# Design review: a nanobody against a Cucumis cystatin domain

The nanobody covers a sheet face of a cystatin domain-containing protein from Cucumis, where polar side chains adjoin a hydrophobic patch. It also reaches the C-terminal tail and a nearby loop.

Target sequence: MSSHVTLGAYGPCENSDGEHAKEVAQWAVTEYNIKHRHERPYLYLLSVLKCESQVVAGTNWRLGLKCKDENNIEVNCEAVVWEKRWENFRELTSFIVFYPSSG

Starting nanobody: EVQLVESGGGLVQPGGSLTLSCAASGFTLSDRVMAWYRQAPGKKRELVAGIARSGFTSYMDSVKGRFTISRDNAKNSVYLQMNSLRAEDTAVYYCATRTKRLIYVLRDDFDLWGQGTLVTVSS

Folding the sequences together gives this model.
Amino acid sequence: MSSHVTLGAYGPCENSDGEHAKEVAQWAVTEYNIKHRHERPYLYLLSVLKCESQVVAGTNWRLGLKCKDENNIEVNCEAVVWEKRWENFRELTSFIVFYPSSG
Amino acid sequence: EVQLVESGGGLVQPGGSLTLSCAASGFTLSDRVMAWYRQAPGKKRELVAGIARSGFTSYMDSVKGRFTISRDNAKNSVYLQMNSLRAEDTAVYYCATRTKRLIYVLRDDFDLWGQGTLVTVSS
């Protein structure tokens, strides 16, 4: 048993995180687009709807986002990003898109 | 065999309420994205509400404040509480999920659907 980090629960982001959280949100959308540019419509970030963070080795960001795609369809998304700021490290660990129609 | 089963539909007057249930069998809902869709005759199926693995929820604009999606992992079920119902809410309601575990869920990735439950809102 040699854990150096105690995992915290997800809680609301601190007010001081506002601009950084938006930067992380934009990074998450950009990373999603890079990974899926040939398979899925391109997304543009419109706003951050919800911001939660969890203390880990670094920070897990859990972000509710409003985006639009290249066809002007607005979608809600959830992004989870693991960030270690001291290493300039980020990893997109989850990205979920809720389209308004199926098919 | 895996399946989703919706229940709770019926006839209701405008302004009334219904609770739809979606029970999963053959797999566990707790680690999956779930969504409710509806389809009125002659129309495309449209997303009503979704719930991510984390509990993040998304709603179509016309139902915000009236409908609530929720998950009960102990009962392996997802619910849609529908309040202040209107004639325009008349449709067959389906629950849906993706059986394969992927980080990314897109509209064409839902591969398991229930049979549907009819909601009729009429005077």
């Amino acid at each position: 048993m040699s854990s150096h980090v105690t995992l915290g629960a997800y809680g609301p982001c601190e007010n001081s995180d506002g601009e950084h959280a938006k930067e992380v949100a934009q990074w998450a959308v950009t990373e999603y687009n890079i990974k899926h540019r040939h398979e899925r419509p391109y997304l543009y970030l419109l706003s951050v709807l919800k911001c939660e963070s969890q203390v880990v080795a670094g920070t897990n960001w859990r972000l509710g986002l409003k985006c639009k795609d290249e066809n002007n369809i607005e979608v809600n998304c959830e992004a989870v990003v693991w960030e270690k700021r001291w290493e300039n490290f980020r990893e997109l660990t989850s990205f979920i898109v809720f389209y308004p129609s199926s098919g | 065999e895996v399946q989703l089963v919706e229940s709770g539909g019926g006839l209701v007057q405008p302004g009334g309420s219904l609770t739809l249930s979606c029970a999963a069998s053959g797999f566990t809902l707790s680690d999956r994205v779930m969504a409710w869709y509806r389809q009125a005759p002659g129309k495309k199926r449209e997303l009503v509400a979704g719930i991510a693995r984390s509990g993040f929820t998304s709603y179509m604009d016309s139902v915000k404040g009236r409908f609530t999606i929720s998950r009960d992992n102990a009962k392996n079920s997802v619910y849609l509480q529908m309040n202040s119902l209107r004639a325009e809410d008349t449709a067959v309601y389906y629950c849906a999920t993706r059986t394969k575990r992927l980080i990314y869920v897109l509209r064409d990735d839902f591969d398991l659907w229930g049979q549907g439950t009819l909601v009729t809102v009429s005077s």

Numbering runs sequentially along each chain, not by an antibody scheme. At the start, CDR2 meets target Arg62, Asn76 and Glu78, CDR1 covers target Ile96 and Phe98, CDR3 forms a salt bridge with target Arg40, and the framework holds the tail. All structures and binding effects here are computed rather than measured.

## 1. Val105Phe

The first mutant carries Val105Phe in CDR3, and predicted binding holds. Valine only grazes target Phe95. The mutant cannot be placed reliably, so the ring's contribution is unknown, and valine stays.

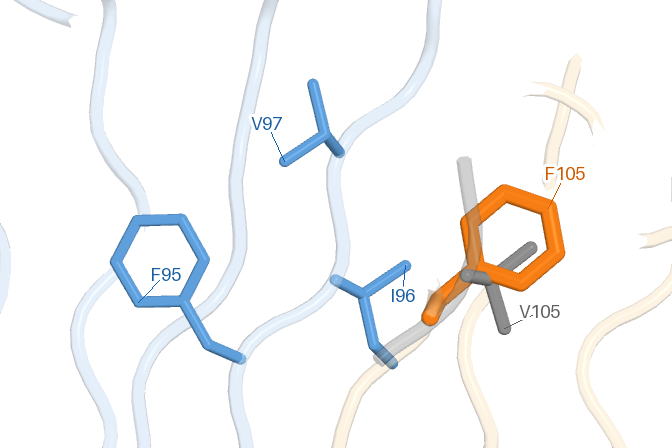
Val105Phe near target Phe95, Ile96 and Val97, with the old side chain gray, the new one orange and target residues blue. Each close-up shows one of several predicted models, with close polar atoms joined by dashes; only those that persist from model to model count as bonds in the text.

## 2. Val33Ala and Ser58Thr

Applied to the starting design, Val33Ala and Ser58Thr favor predicted binding, making this mutant the current lead. In CDR1, alanine loosens valine's packing against target Ile96 and Phe98. In CDR2, threonine keeps serine's hydrogen bond to target Asn76 and its contact with target Phe98.

Elsewhere, binder Tyr37 gains a hydrogen bond to the backbone of target Tyr99, and binder Phe110 meets target Phe98. Neither replacement can be credited alone.

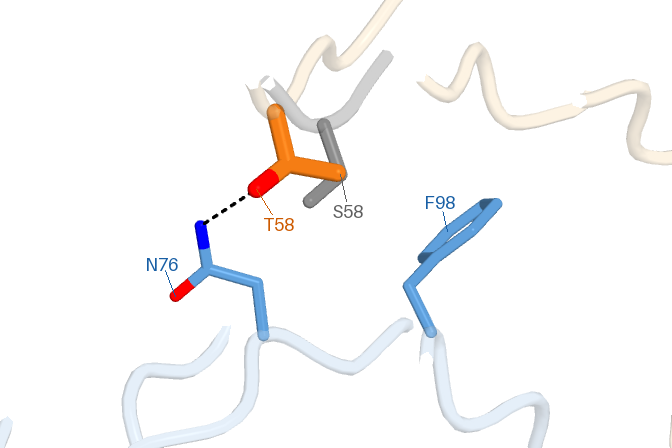
Ser58Thr beside target Asn76 and Phe98.

## 3. Phe56Leu

Here Phe56Leu is examined; it enhances modelled binding and is kept. The CDR2 ring lies against target Leu49, Lys50, Gly64 and Asn76, of which leucine retains Leu49 and Gly64. Backbone hydrogen bonds appear from binder Arg53 and Ser54 to target Glu78, and from that serine to target Lys50. The smaller side chain may let the loop settle closer.

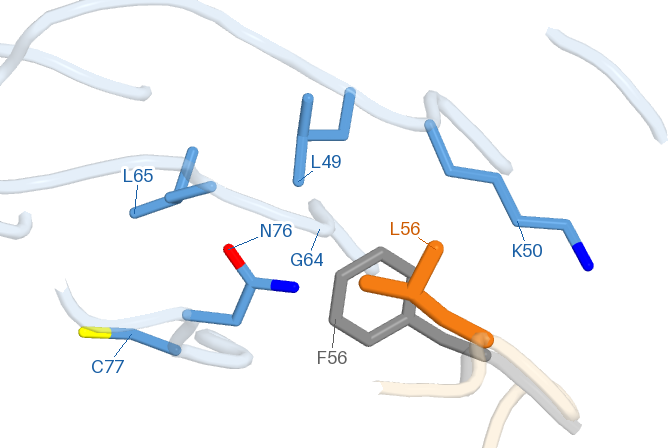
Phe56Leu among target Leu49, Lys50, Gly64 and Asn76.

## 4. Ile103Leu

With Ile103Leu in place, the mutant is predicted to engage the target about as well as the current lead, which stands. Isoleucine in CDR3 brushes target His36. Leucine also reaches target Lys35, Leu92 and Thr93, but just as lightly, and binder Tyr104 loses its packing against target His36.

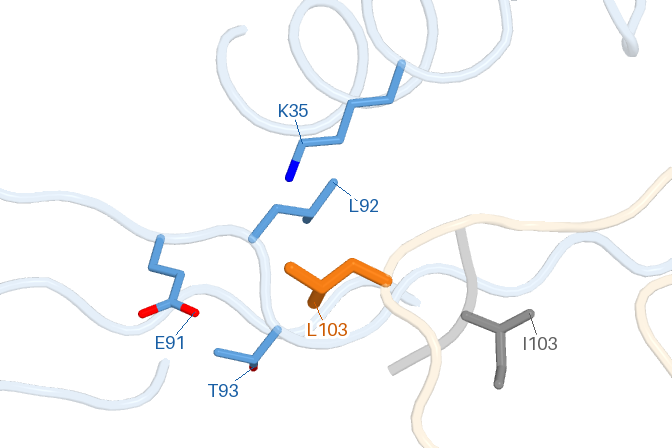
Ile103Leu near target Lys35, Leu92 and Thr93, with the old binder overlaid on the new pose.

## 5. Gly50Asp and Ile51Tyr

Bearing Gly50Asp and Ile51Tyr, the binder is expected to bind far less strongly, and both are dropped. The original CDR2 residues skim target Phe98. Charge or bulk beside that ring may be costly, but the mutant yields no dependable structure to show it.

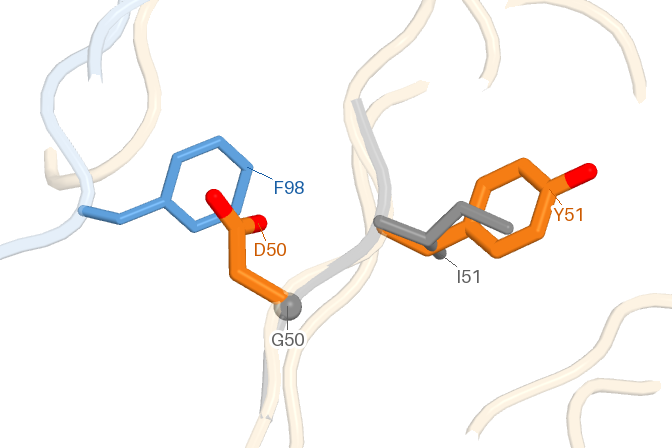
Gly50Asp and Ile51Tyr near target Phe98, overlaid on the earlier pose.

## 6. Ser54Phe and Arg98Ala

For Ser54Phe with Arg98Ala, the computed verdict is strongly detrimental, so neither is kept. In CDR2, phenylalanine trades serine's hydrogen bonds with target Lys50 and Glu78 for contacts with target Arg62 and Val80. In CDR3, alanine loses arginine's hydrogen bond to the backbone of target Phe95 and its packing against target Ile96. The binder shifts, and either change could be responsible.

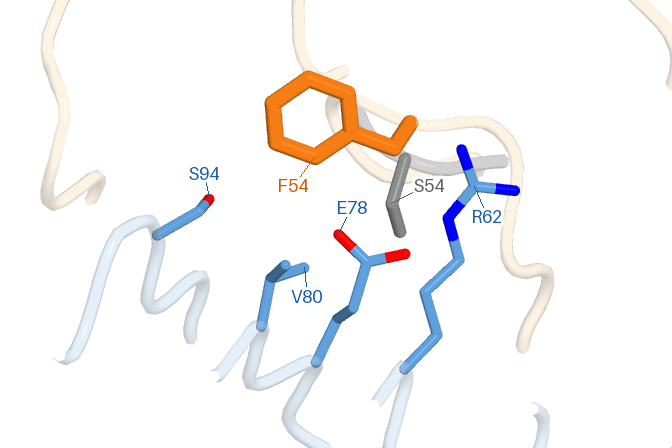
Ser54Phe near target Arg62, Glu78 and Val80, with the old binder overlaid on the new pose.

## 7. Ser54Trp

This mutant carries Ser54Trp alone, and predicted binding worsens sharply. Serine, which stays, fits against target Lys50 and Arg62 while hydrogen bonding to target Glu78. An indole is probably too large for this polar niche, though the mutant's placement is uncertain.

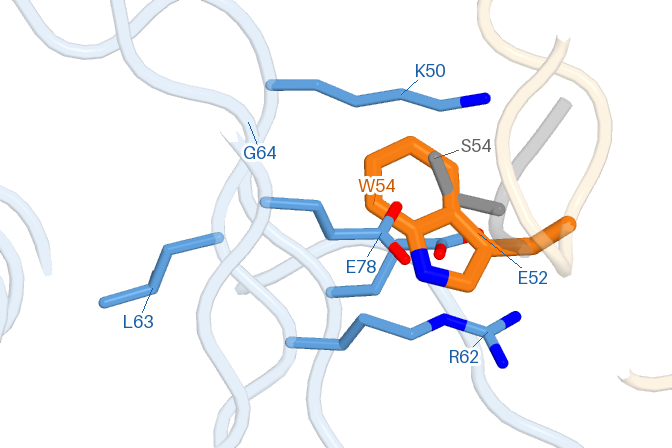
Ser54Trp near target Lys50, Arg62 and Glu78, overlaid on the earlier pose.

## 8. Arg53Ser

Applied to the current lead, Arg53Ser favors modelled binding and is carried forward. Serine preserves this CDR2 position's backbone hydrogen bond to target Glu78, adds a side-chain bond to it, and rests against target Arg62. Removing a positive charge beside that arginine may also help. Binder Thr58 regains contact with target Phe98, and binder Leu102 settles against target Phe95.

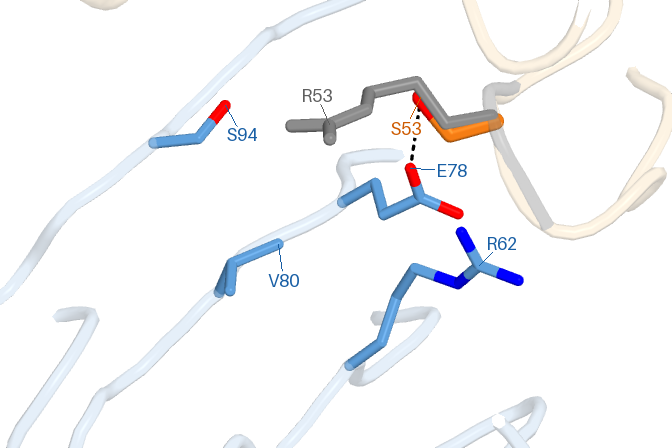
Arg53Ser beside target Arg62, Glu78, Val80 and Ser94.

## 9. Ala52Leu and Ser54Thr

Here Ala52Leu and Ser54Thr are examined together; predicted binding is diminished, and the current lead stands. Alanine sits against target Glu78 and Phe98, while leucine also reaches target Cys77 and Ile96. Threonine keeps serine's bonds to target Glu78 but loses the one to target Lys50.

The binder shifts, and its Tyr37 and Arg45 lose their hydrogen bonds to the target's tail. Extra CDR2 bulk may lever the framework away.

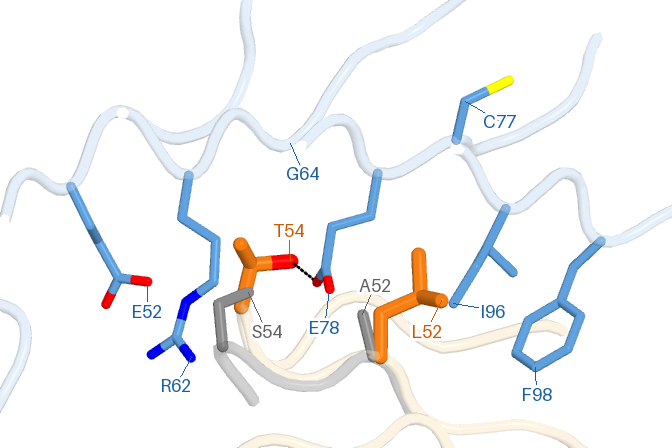
Ala52Leu and Ser54Thr among target Arg62, Glu78, Ile96 and Phe98.

## 10. Ala52Leu and Leu102Gly

The computed verdict on Ala52Leu with Leu102Gly is strongly detrimental, and both are discarded. Binder Leu52 again spreads across the sheet, the pose moves, and the same tail bonds break, which suggests the shared replacement is involved. Glycine also gives up CDR3's packing along target Thr93, Ser94 and Phe95, leaving only faint contact.

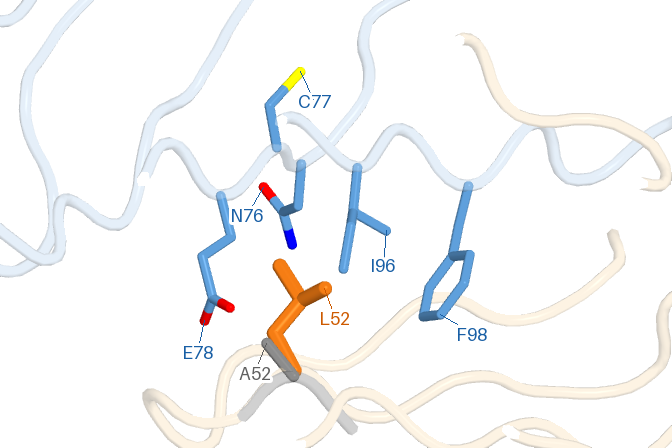
Ala52Leu among target Asn76, Cys77, Glu78, Ile96 and Phe98.

## 11. Ser54Lys

Bearing Ser54Lys, the binder is predicted to bind far less strongly, so serine remains. Lysine might pair with target Glu78, serine's partner, but it brings a long, positive side chain near target Lys50 and Arg62. Crowding and repulsion are plausible, though no reliable pose confirms either.

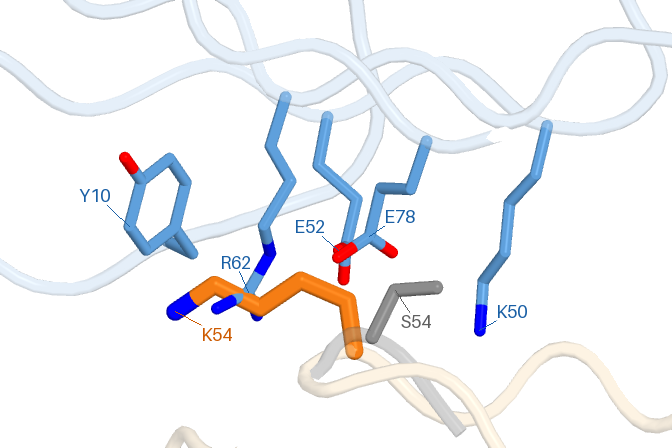
Ser54Lys near target Lys50, Arg62 and Glu78, overlaid on the earlier pose.

## 12. Leu102Ile

With Leu102Ile in place, modelled binding roughly matches the current lead, and leucine is retained. Leucine lies along target Thr93, Ser94 and Phe95, whereas isoleucine makes no persistent contact. The contacts do not explain why this loss is tolerated.

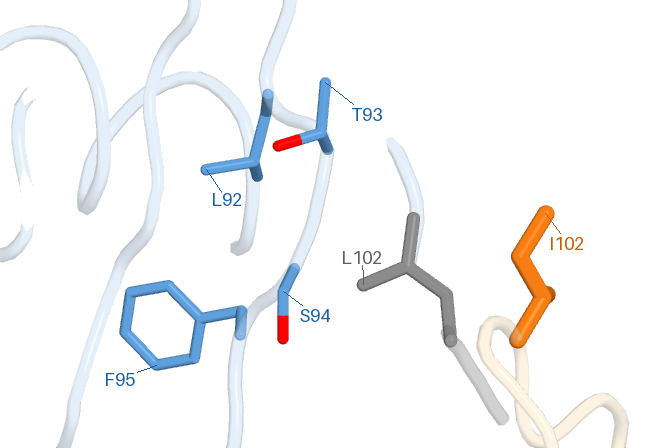
Leu102Ile near target Thr93, Ser94 and Phe95.

## 13. Tyr104Val

The replacement here is Tyr104Val, and predicted binding worsens greatly. Tyrosine, which is kept, leans from CDR3 onto the target helix at Lys35 and His36. Valine makes no lasting contact and is probably too short. Hydrogen bonds from binder Arg98 to target Ser94 and binder Asp108 to target Ser102 also vanish, suggesting that the ring steadies the loop.

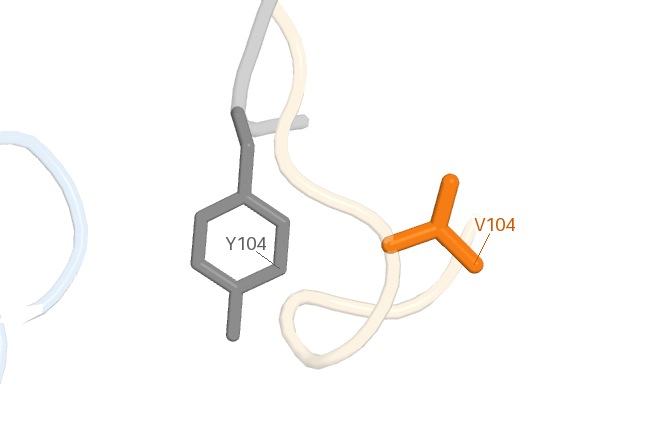
Tyr104Val, with the old binder overlaid on the new pose and no target residue close enough to draw.

## 14. Arg101Leu

Applied to the current lead, Arg101Leu is predicted to be about neutral and is not adopted. This CDR3 arginine only skims target Thr93, Ser94 and Phe95, and leucine skims the first two. The charge seems to contribute little here.

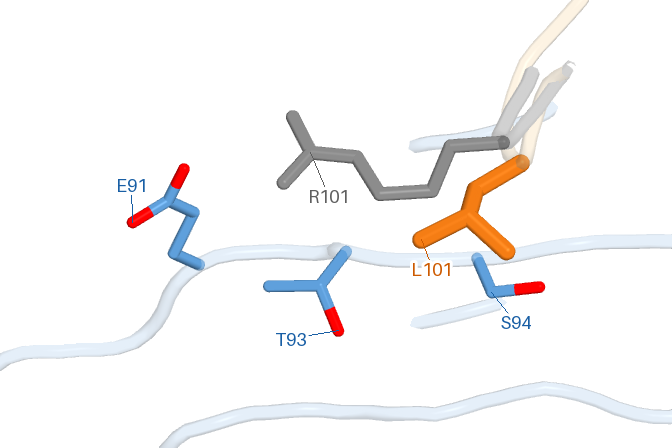
Arg101Leu near target Glu91, Thr93 and Ser94.

## 15. Thr57Asn and Arg98Gln

Here Thr57Asn and Arg98Gln are examined; computed binding is greatly diminished, and neither is kept. Asparagine loses a faint CDR2 contact with target Asn76. The shorter, neutral glutamine loses arginine's hold on target Ser94, Phe95 and Ile96. The binder shifts, and its Tyr37 loses contacts with the tail. Removing the arginine seems the likelier cause, but no mutant isolates it.

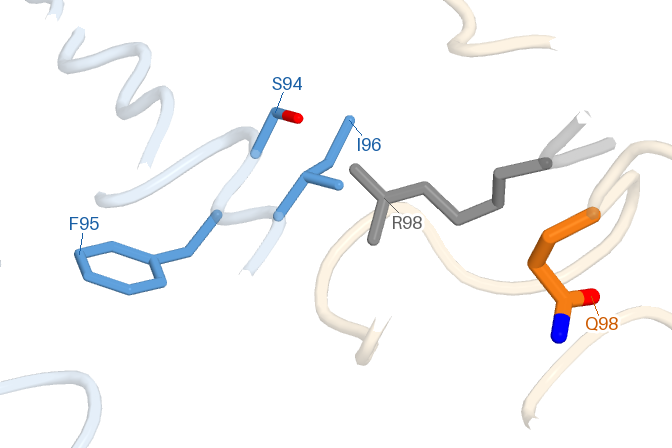
Arg98Gln beside target Ser94, Phe95 and Ile96.

## 16. Thr58Tyr and Asp109Phe

For Thr58Tyr with Asp109Phe, the predicted verdict is strongly detrimental, and the current lead stands. Tyrosine still contacts target Asn76 and Phe98 but lacks threonine's hydrogen bond. In CDR3, phenylalanine lies against target Phe95 and Ile96, forfeiting aspartate's salt bridge to target Arg40 and its bond to the backbone of target Val97. Aromatic packing apparently cannot replace these polar links.

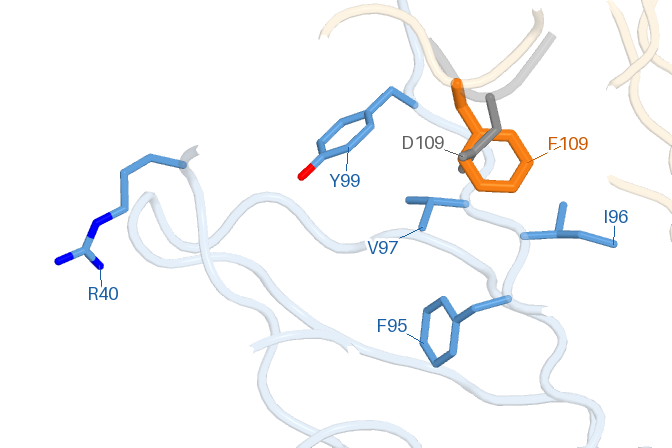
Asp109Phe among target Arg40, Phe95, Ile96 and Val97.

## What this target wants

The best design is mutant 8, combining Val33Ala, Arg53Ser, Phe56Leu and Ser58Thr. Its predicted binding is far better than the starting nanobody's, and its interface is modelled with moderate confidence.

Final nanobody: EVQLVESGGGLVQPGGSLTLSCAASGFTLSDRAMAWYRQAPGKKRELVAGIASSGLTTYMDSVKGRFTISRDNAKNSVYLQMNSLRAEDTAVYYCATRTKRLIYVLRDDFDLWGQGTLVTVSS

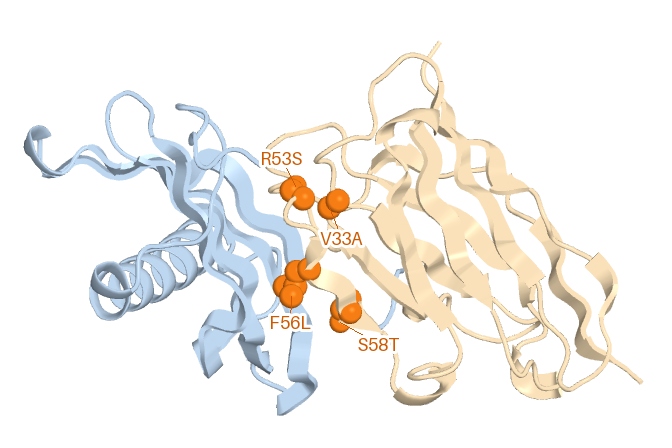
The final complex, with the target pale blue, the binder pale orange and the changed side chains as orange spheres.

The predictions favor a compact CDR2. Serines at binder positions 53 and 54 bond to target Glu78, leucine at 56 covers target Leu49 and Gly64, and threonine at 58 bonds to target Asn76. Nonpolar binder residues Ala33, Ala35, Leu47, Ala52 and Phe110 cover the patch at target Ile96 and Phe98, while framework Tyr37, Arg45 and Leu47 hold the tail.

In CDR3, they favor a large ring at Tyr104 against the target's helix and, on evidence from paired replacements, the charged Arg98 and Asp109. Binder positions 101, 102, 103 and 105 tolerate the single replacements tried, without gain.

The predictions argue most directly against large side chains at binder position 54 and against shortening binder Tyr104. More tentatively, they disfavor added bulk or charge at binder positions 50 to 52, and trading polar anchors for aromatic rings.